Minibinder design against Holospora ribosomal protein L22

The target was L22 from Holospora, a protein of the large (50S) ribosomal subunit. The site was a mostly helical surface, with a hydrophobic patch bordered by polar and largely basic residues.

Target sequence: MDEKKKVHACWRMIRISPQKLGVIVSCLRGKSLKNAVKILDGMRKSIAPDVKKFLISAKSNAVNNFQLNPDALHVSEISVGKNMVLRRRHIGGRSHSGEIRKPFSQVRVVLEEK

Starting minibinder, 72 residues: PFMEEFERRMARRIEEMMAEGGMSKEDFERFVLEVFDWMDRRDAEYGPFSEADMRIFVRVLQRGIDAYLASQ

Folding the sequences together gives this model.
Amino acid sequence: MDEKKKVHACWRMIRISPQKLGVIVSCLRGKSLKNAVKILDGMRKSIAPDVKKFLISAKSNAVNNFQLNPDALHVSEISVGKNMVLRRRHIGGRSHSGEIRKPFSQVRVVLEEK
Amino acid sequence: PFMEEFERRMARRIEEMMAEGGMSKEDFERFVLEVFDWMDRRDAEYGPFSEADMRIFVRVLQRGIDAYLASQ
């Protein structure tokens, strides 16, 4: 029905630095989806092909499964989630260069029709 | 020191590109690569970023994005 103009999507990334990903997603928040894709296309040689693919997939989901207008979509929320399991348990400090946990950075996005 | 120099240099690069007629896609690609090179150098020299460092990296990249979109 008409009130449901939001699409939630989640994608896990494991090959991008969480800090670099955090900077990118902070810059995408609030952008139209059109501009967000344009921004990521301009970053292709750096890191962004995976994030661009994720946004295009979320757009397709919004159009195909929720019948939303793709030209009206905006990135109303986007954030990086991370694995928090061991960060609160570092008794001797934070420096463990040999840590072999397999953390997942995940990107959560909310697309909203305007 | 490090973060102040980073922000100053990147602001200058944006000014130069905009004075030359705008920021092309190739200019933006180079700009982003440079921002990430600064991030890598900062990480290697001092370890994990503070929240203040992250805000500066975001602010600089945002300026570049705004200039790029304005040039398109």

At the start, the binder's second and third helices covered target Val23, Ile24, Cys27, Ile39 and Met43, with salt bridges to target Lys20, Asp41 and Lys45. All structures and outcomes here were computed, not measured.

Trial 1 introduced F28L and D40W in helix 2 and was predicted to be strongly deleterious. The smaller leucine kept target Gly42 but no longer reached Met43, while tryptophan lay against target Lys20 without replacing the salt bridge. Either loss could have been responsible.

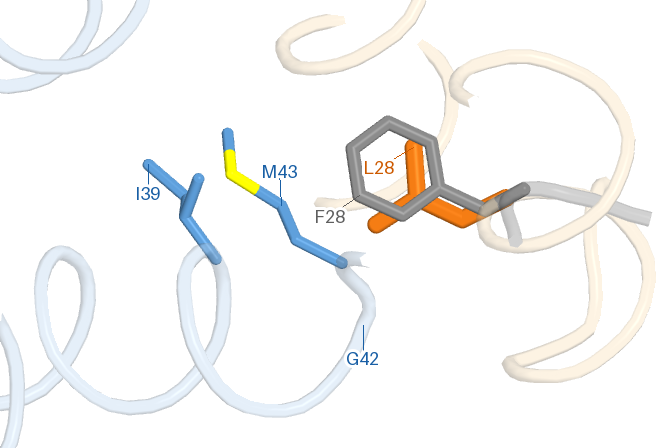
F28L beside target Ile39, Gly42 and Met43, with the old side chain gray, the new one orange and target residues blue. These views use one predicted model apiece and draw its polar contacts as dashes; a bond that most other predictions lack is treated as absent in the text.

In trial 2, F36Y, M39Q and L61F were together predicted to be deleterious. Binder residue 36 left target Lys20, Ile24 and Ser46 for Lys45, and binder Gln39 only grazed target Val23. Position 61 kept its partners, suggesting that the cost lay in helix 2.

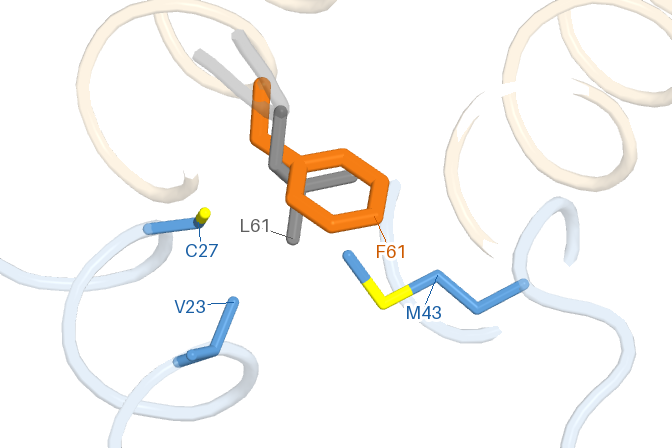
L61F with target Val23, Cys27 and Met43.

Trial 3, L69A and Q72E near the binder's C terminus, was predicted to be neutral. Alanine gave up packing on target Asn35 and Ile39, which the glutamate's new salt bridge with target Lys38 may have offset. Neither change was kept.

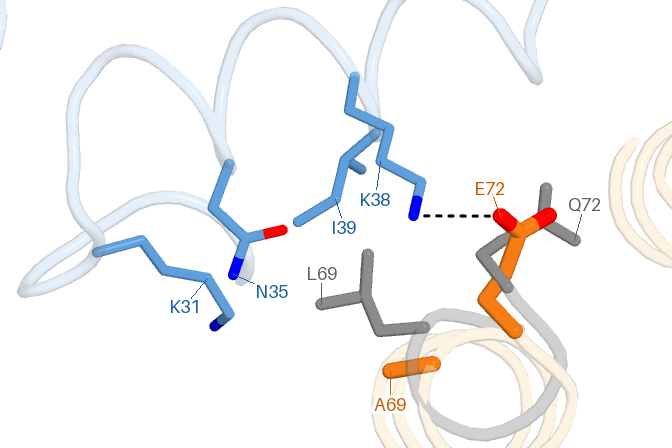
L69A and Q72E near target Asn35, Lys38 and Ile39.

D40E and L61Y, in trial 4, were predicted to be deleterious. The glutamate preserved the salt bridge to target Lys20 and the tyrosine added target Ile24, but binder Lys25 lost target Asp41 and Gly42. The larger side chains may have shifted the binder.

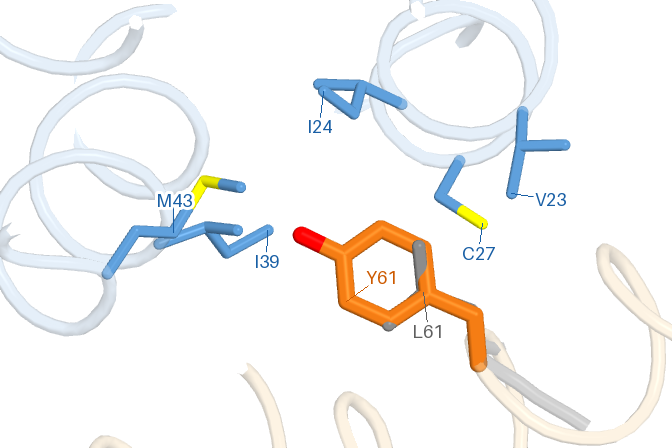
L61Y among target Val23, Ile24, Cys27 and Met43.

Trial 5 placed I65Q and Y68D in helix 3, a pair predicted to be strongly deleterious. The binder could no longer be placed reliably on the target. Its Ile65 had rested on target Cys27 and Ile39, a nonpolar surface probably ill suited to glutamine, though the aspartate may also have contributed.

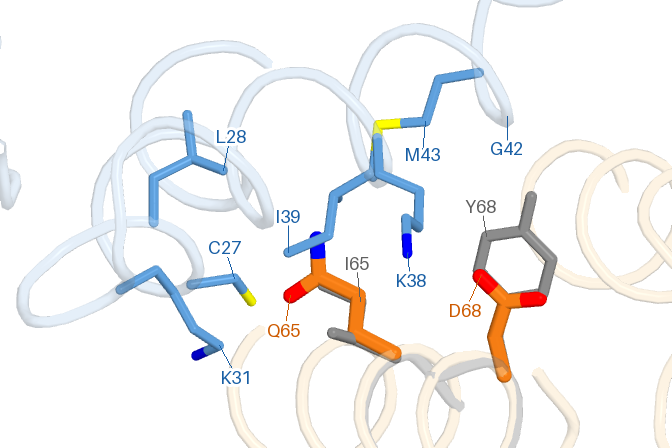
I65Q and Y68D laid onto the earlier design's pose, near target Cys27, Lys38 and Ile39.

For trial 6, K25Y and M54E were predicted to be neutral and were not retained. Tyrosine traded the salt bridge with target Asp41 for a hydrogen bond to its backbone. Glutamate only brushed target Gln19 and Val23, where methionine had packed, so that loss was either tolerated or offset.

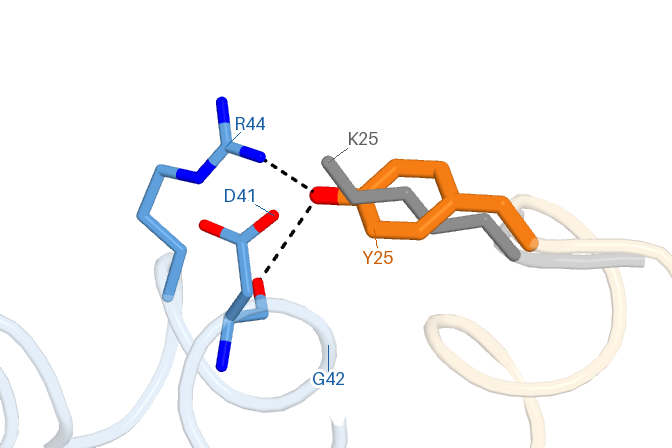
K25Y beside target Asp41, Gly42 and Arg44.

Trial 7 paired V58S with Q62V in helix 3 and was predicted to be deleterious. Serine hydrogen bonded to target Ser26 but stopped packing on Val23, and the new valine could not hydrogen bond to target Lys31. The added polar contact apparently did not repay these losses.

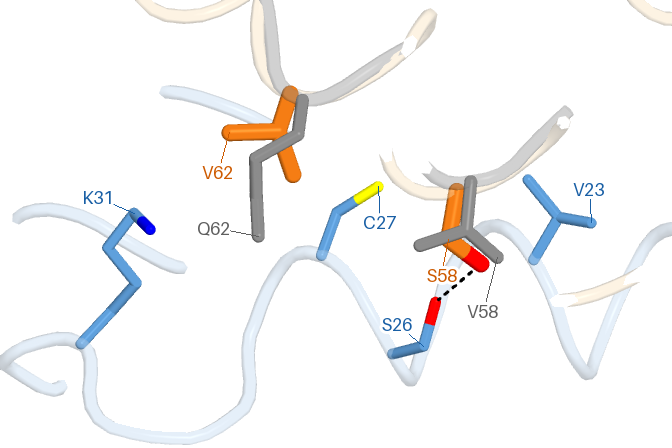
V58S and Q62V facing target Val23, Ser26, Cys27 and Lys31.

The changes in trial 8, F36L, F57L and Q62E, were predicted to be neutral. Binder Leu36 retained only target Lys20, position 57 stayed at the fringe of target Val23, and position 62 lost its hydrogen bond to target Lys31. The starting sequence remained the working design.

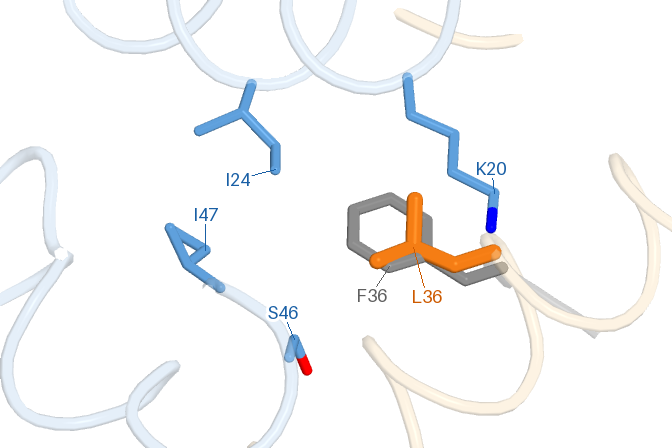
F36L near target Lys20, Ile24 and Ser46.

Trial 9 combined F28D, E29P and F57N and was predicted to be strongly deleterious. No dependable arrangement of the complex emerged. A charge replaced the ring lying on target Gly42 and Met43, while proline removed the partner of target Lys45 and may have distorted helix 2.

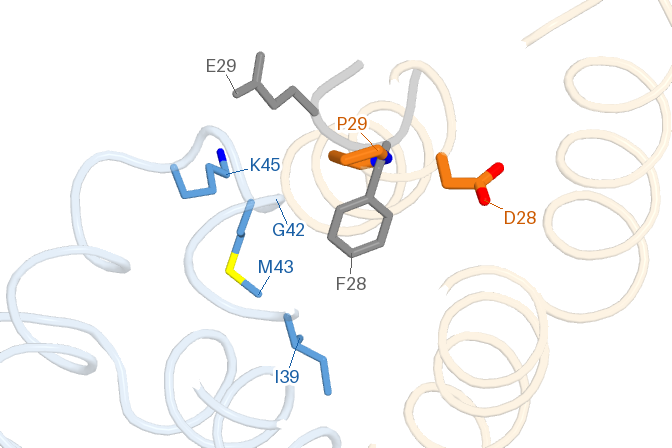
F28D and E29P with target Gly42, Met43 and Lys45.

In trial 10, V32T and F36M were predicted to be beneficial, and both entered the working design. Threonine, similar in shape to valine, stayed on target Met43, and methionine kept only target Ile24. Elsewhere, binder Phe28, Asp43 and Phe57 gained contacts with target Ile39, Gln19 and Val23, respectively, so the benefit may have come from how the whole binder settled.

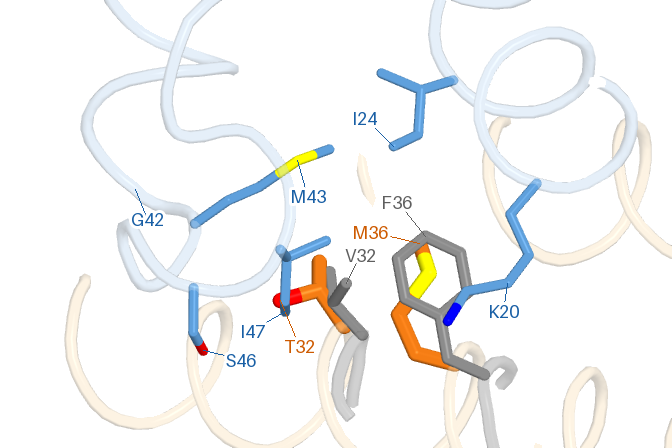
V32T and F36M near target Lys20, Ile24 and Met43.

M39Q, M54F and Q62E made up trial 11, which was predicted to be deleterious. Phenylalanine added target Gly22, but glutamine withdrew from target Lys20 and Val23, and hydrogen bonds to target Gln19 and Lys31 disappeared. As in trial 2, glutamine seemed a poor substitute for the less polar methionine.

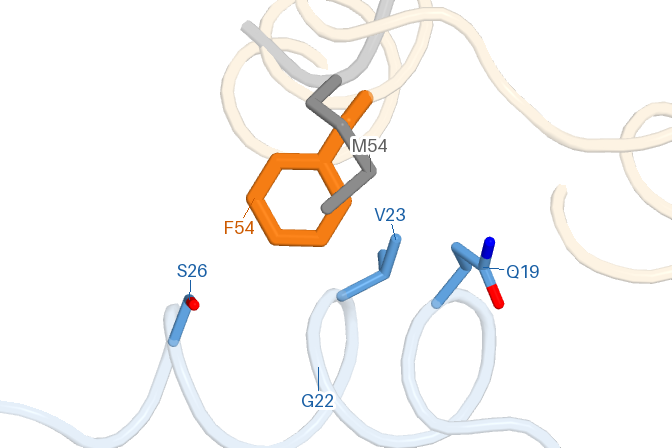
M54F beside target Gln19, Gly22 and Val23.

Trial 12 introduced F31Y, L33F and M36F in helix 2 and was predicted to be beneficial. The restored binder Phe36 spanned target Ile24, Met43, Arg44 and Lys45. Binder Phe33 lay on target Arg44, as leucine had, and binder Thr32 gained a hydrogen bond to that arginine's backbone. The broad rings plausibly fitted this target loop better, while any role of binder Tyr31, which made no lasting target contact, was unexplained. All three changes were carried forward.

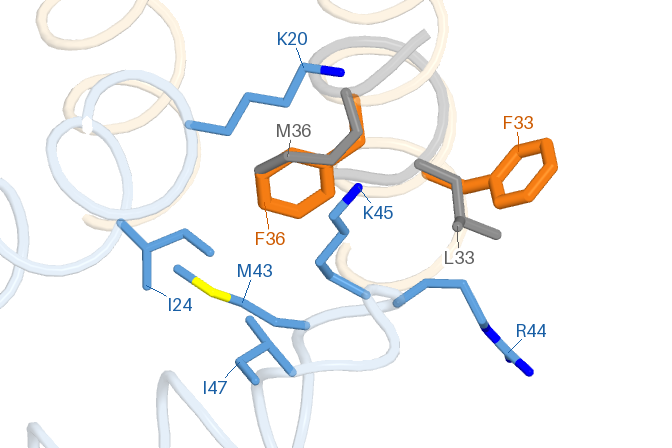
L33F and M36F with target Ile24, Met43, Arg44 and Lys45.

In trial 13, the helix 3 changes M54L, V58L and I65Y were predicted to be deleterious. Tyrosine added target Leu28, Met43 and a hydrogen bond to the Ile24 backbone, but binder residues 54, 58 and 61 lost target Val23, Ser26 and Cys27, respectively. Its bulk may have disturbed the neighboring packing.

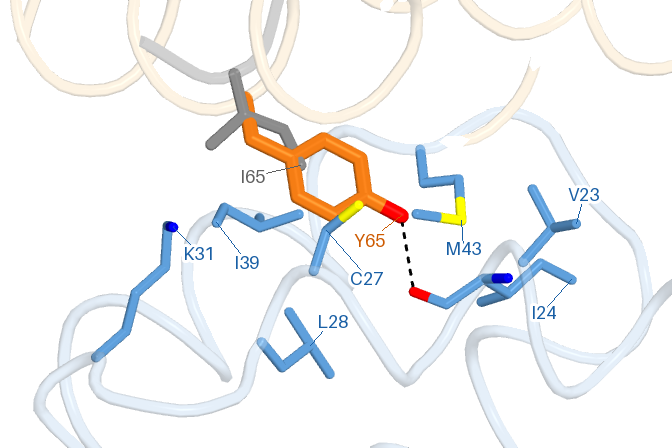
I65Y among target Ile24, Cys27, Leu28, Ile39 and Met43.

Trial 14, with E29K, F33M and L69A, was predicted to be deleterious. Methionine stayed on target Arg44, but lysine lost that contact, possibly through charge repulsion. Alanine again gave up target Asn35 and Ile39, now without the added salt bridge seen in trial 3.

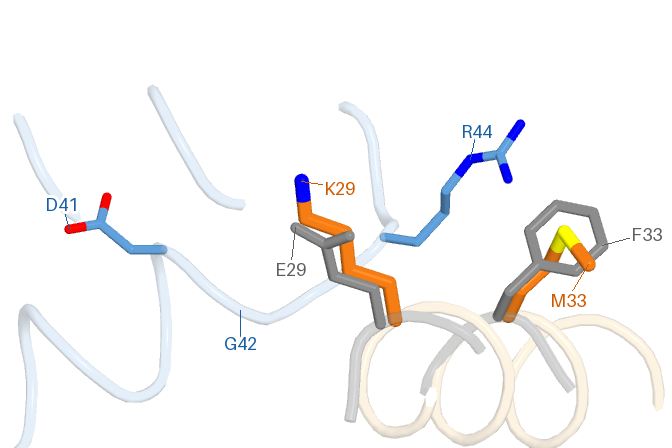
E29K and F33M near target Asp41, Gly42 and Arg44.

E29I and L69T were predicted to be deleterious in trial 15. Isoleucine still met target Gly42 and Arg44 but offered no complementary charge, and threonine lost target Asn35 and Ile39. The hydrogen bond from binder Thr32 to the target backbone also disappeared.

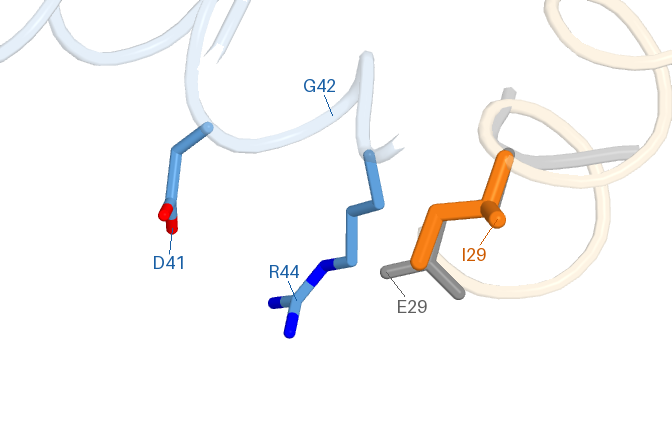
E29I beside target Asp41, Gly42 and Arg44.

Trial 16 brought together F33D, D43E and F49P, a set predicted to be deleterious. Although the aspartate formed a salt bridge with target Arg44, binder Thr32 and Phe36 lost their hold on that residue. Binder Glu43 lost target Lys20 despite keeping its charge, and proline, which lacks an amide hydrogen, lost the backbone hydrogen bond to target Gln19.

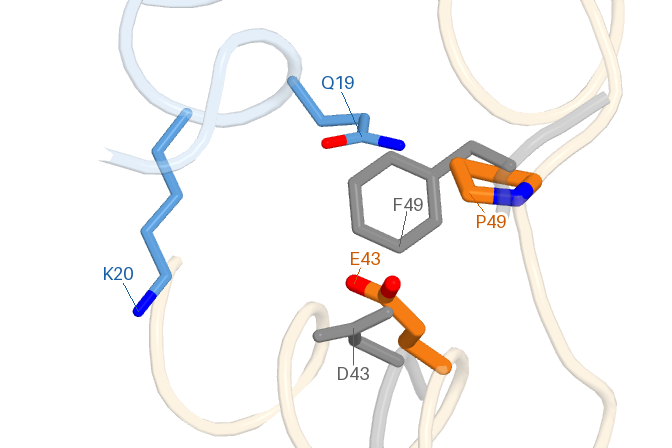
D43E and F49P with target Gln19 and Lys20.

In trial 17, K25E, F49P and I65V were predicted to be strongly deleterious. The binder loop again lost its hydrogen bond to target Gln19, and binder Asp43 parted from target Lys20. Position 25 remained marginal and valine kept target Cys27 and Ile39, so the contacts did not fully explain the size of the drop.

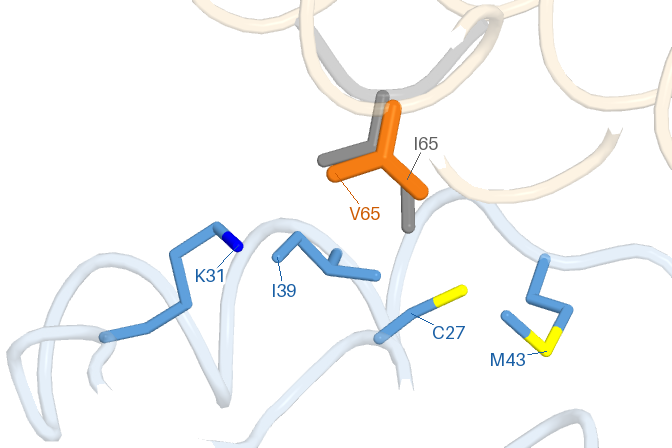
I65V near target Cys27, Ile39 and Met43.

Trial 18 combined F36L, M54Y and I65N and was predicted to be deleterious. Tyrosine hydrogen bonded to target Ser26 and the Gly22 backbone, but leucine kept only target Ile24, and asparagine lost target Cys27. Reduced packing probably outweighed the new bonds. F36L had been tolerated in trial 8, when the ring it replaced had a different set of partners.

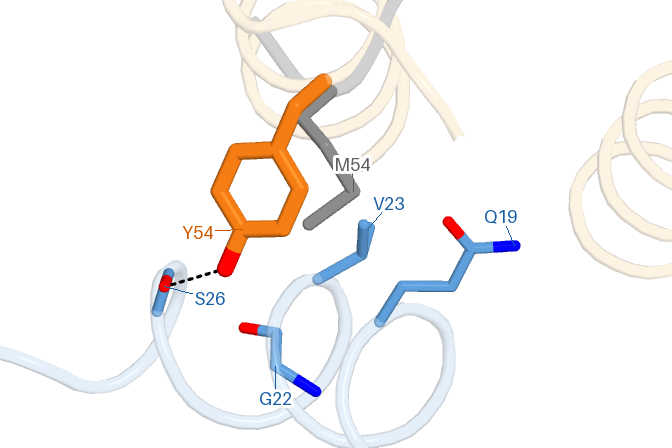
M54Y beside target Gly22, Val23 and Ser26.

F33L, P48S and F49V, in trial 19, were predicted to be deleterious. Leucine stayed on target Arg44, and serine removed only a glancing contact with target Gln19. Valine kept the backbone hydrogen bond but lost the ring's packing on target Gln19 and Lys20, while binder Phe36 lost target Met43 and Arg44. Either region could have accounted for the decline.

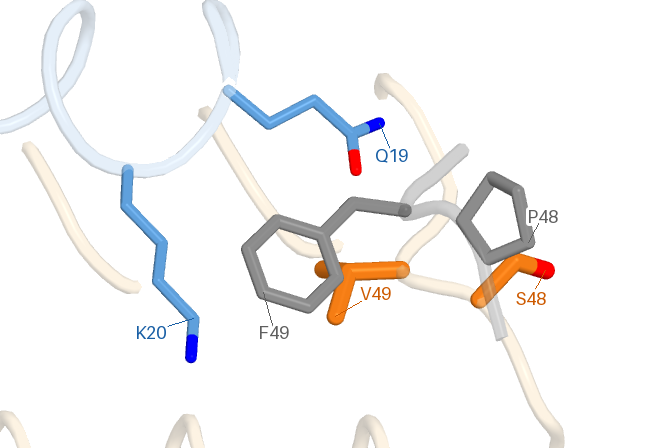
P48S and F49V near target Gln19 and Lys20.

The best design overall came from trial 12 and differed from the start by F31Y, V32T and L33F. Its interface was modelled with confidence and predicted to be far better than the original.

Final sequence: PFMEEFERRMARRIEEMMAEGGMSKEDFERYTFEVFDWMDRRDAEYGPFSEADMRIFVRVLQRGIDAYLASQ

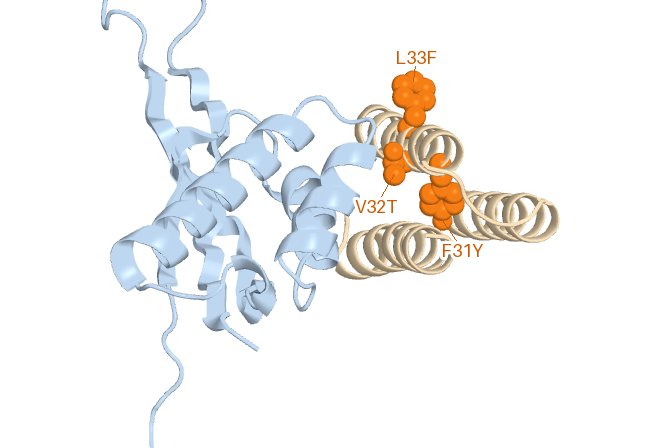
The final complex, with the target pale blue, the binder pale orange and side chains that differ from the start as orange spheres.

The predictions favored nonpolar coverage of the target's hydrophobic patch by binder Phe28, Phe36, Met39, Val58, Leu61 and Ile65, although no change was tested alone. Against the target loop around Arg44, they favored threonine at binder position 32 for a hydrogen bond to the target backbone, phenylalanines at 33 and 36, and glutamate at 29. Around target Gln19 and Lys20, they favored binder aspartates at 40 and 43, and an aromatic residue at 49 with its backbone free to hydrogen bond. They disfavored combinations that placed proline at binder positions 29 or 49, larger rings at 61 or 65, or polar side chains at 28, 39, 58 or 65, even when new hydrogen bonds appeared.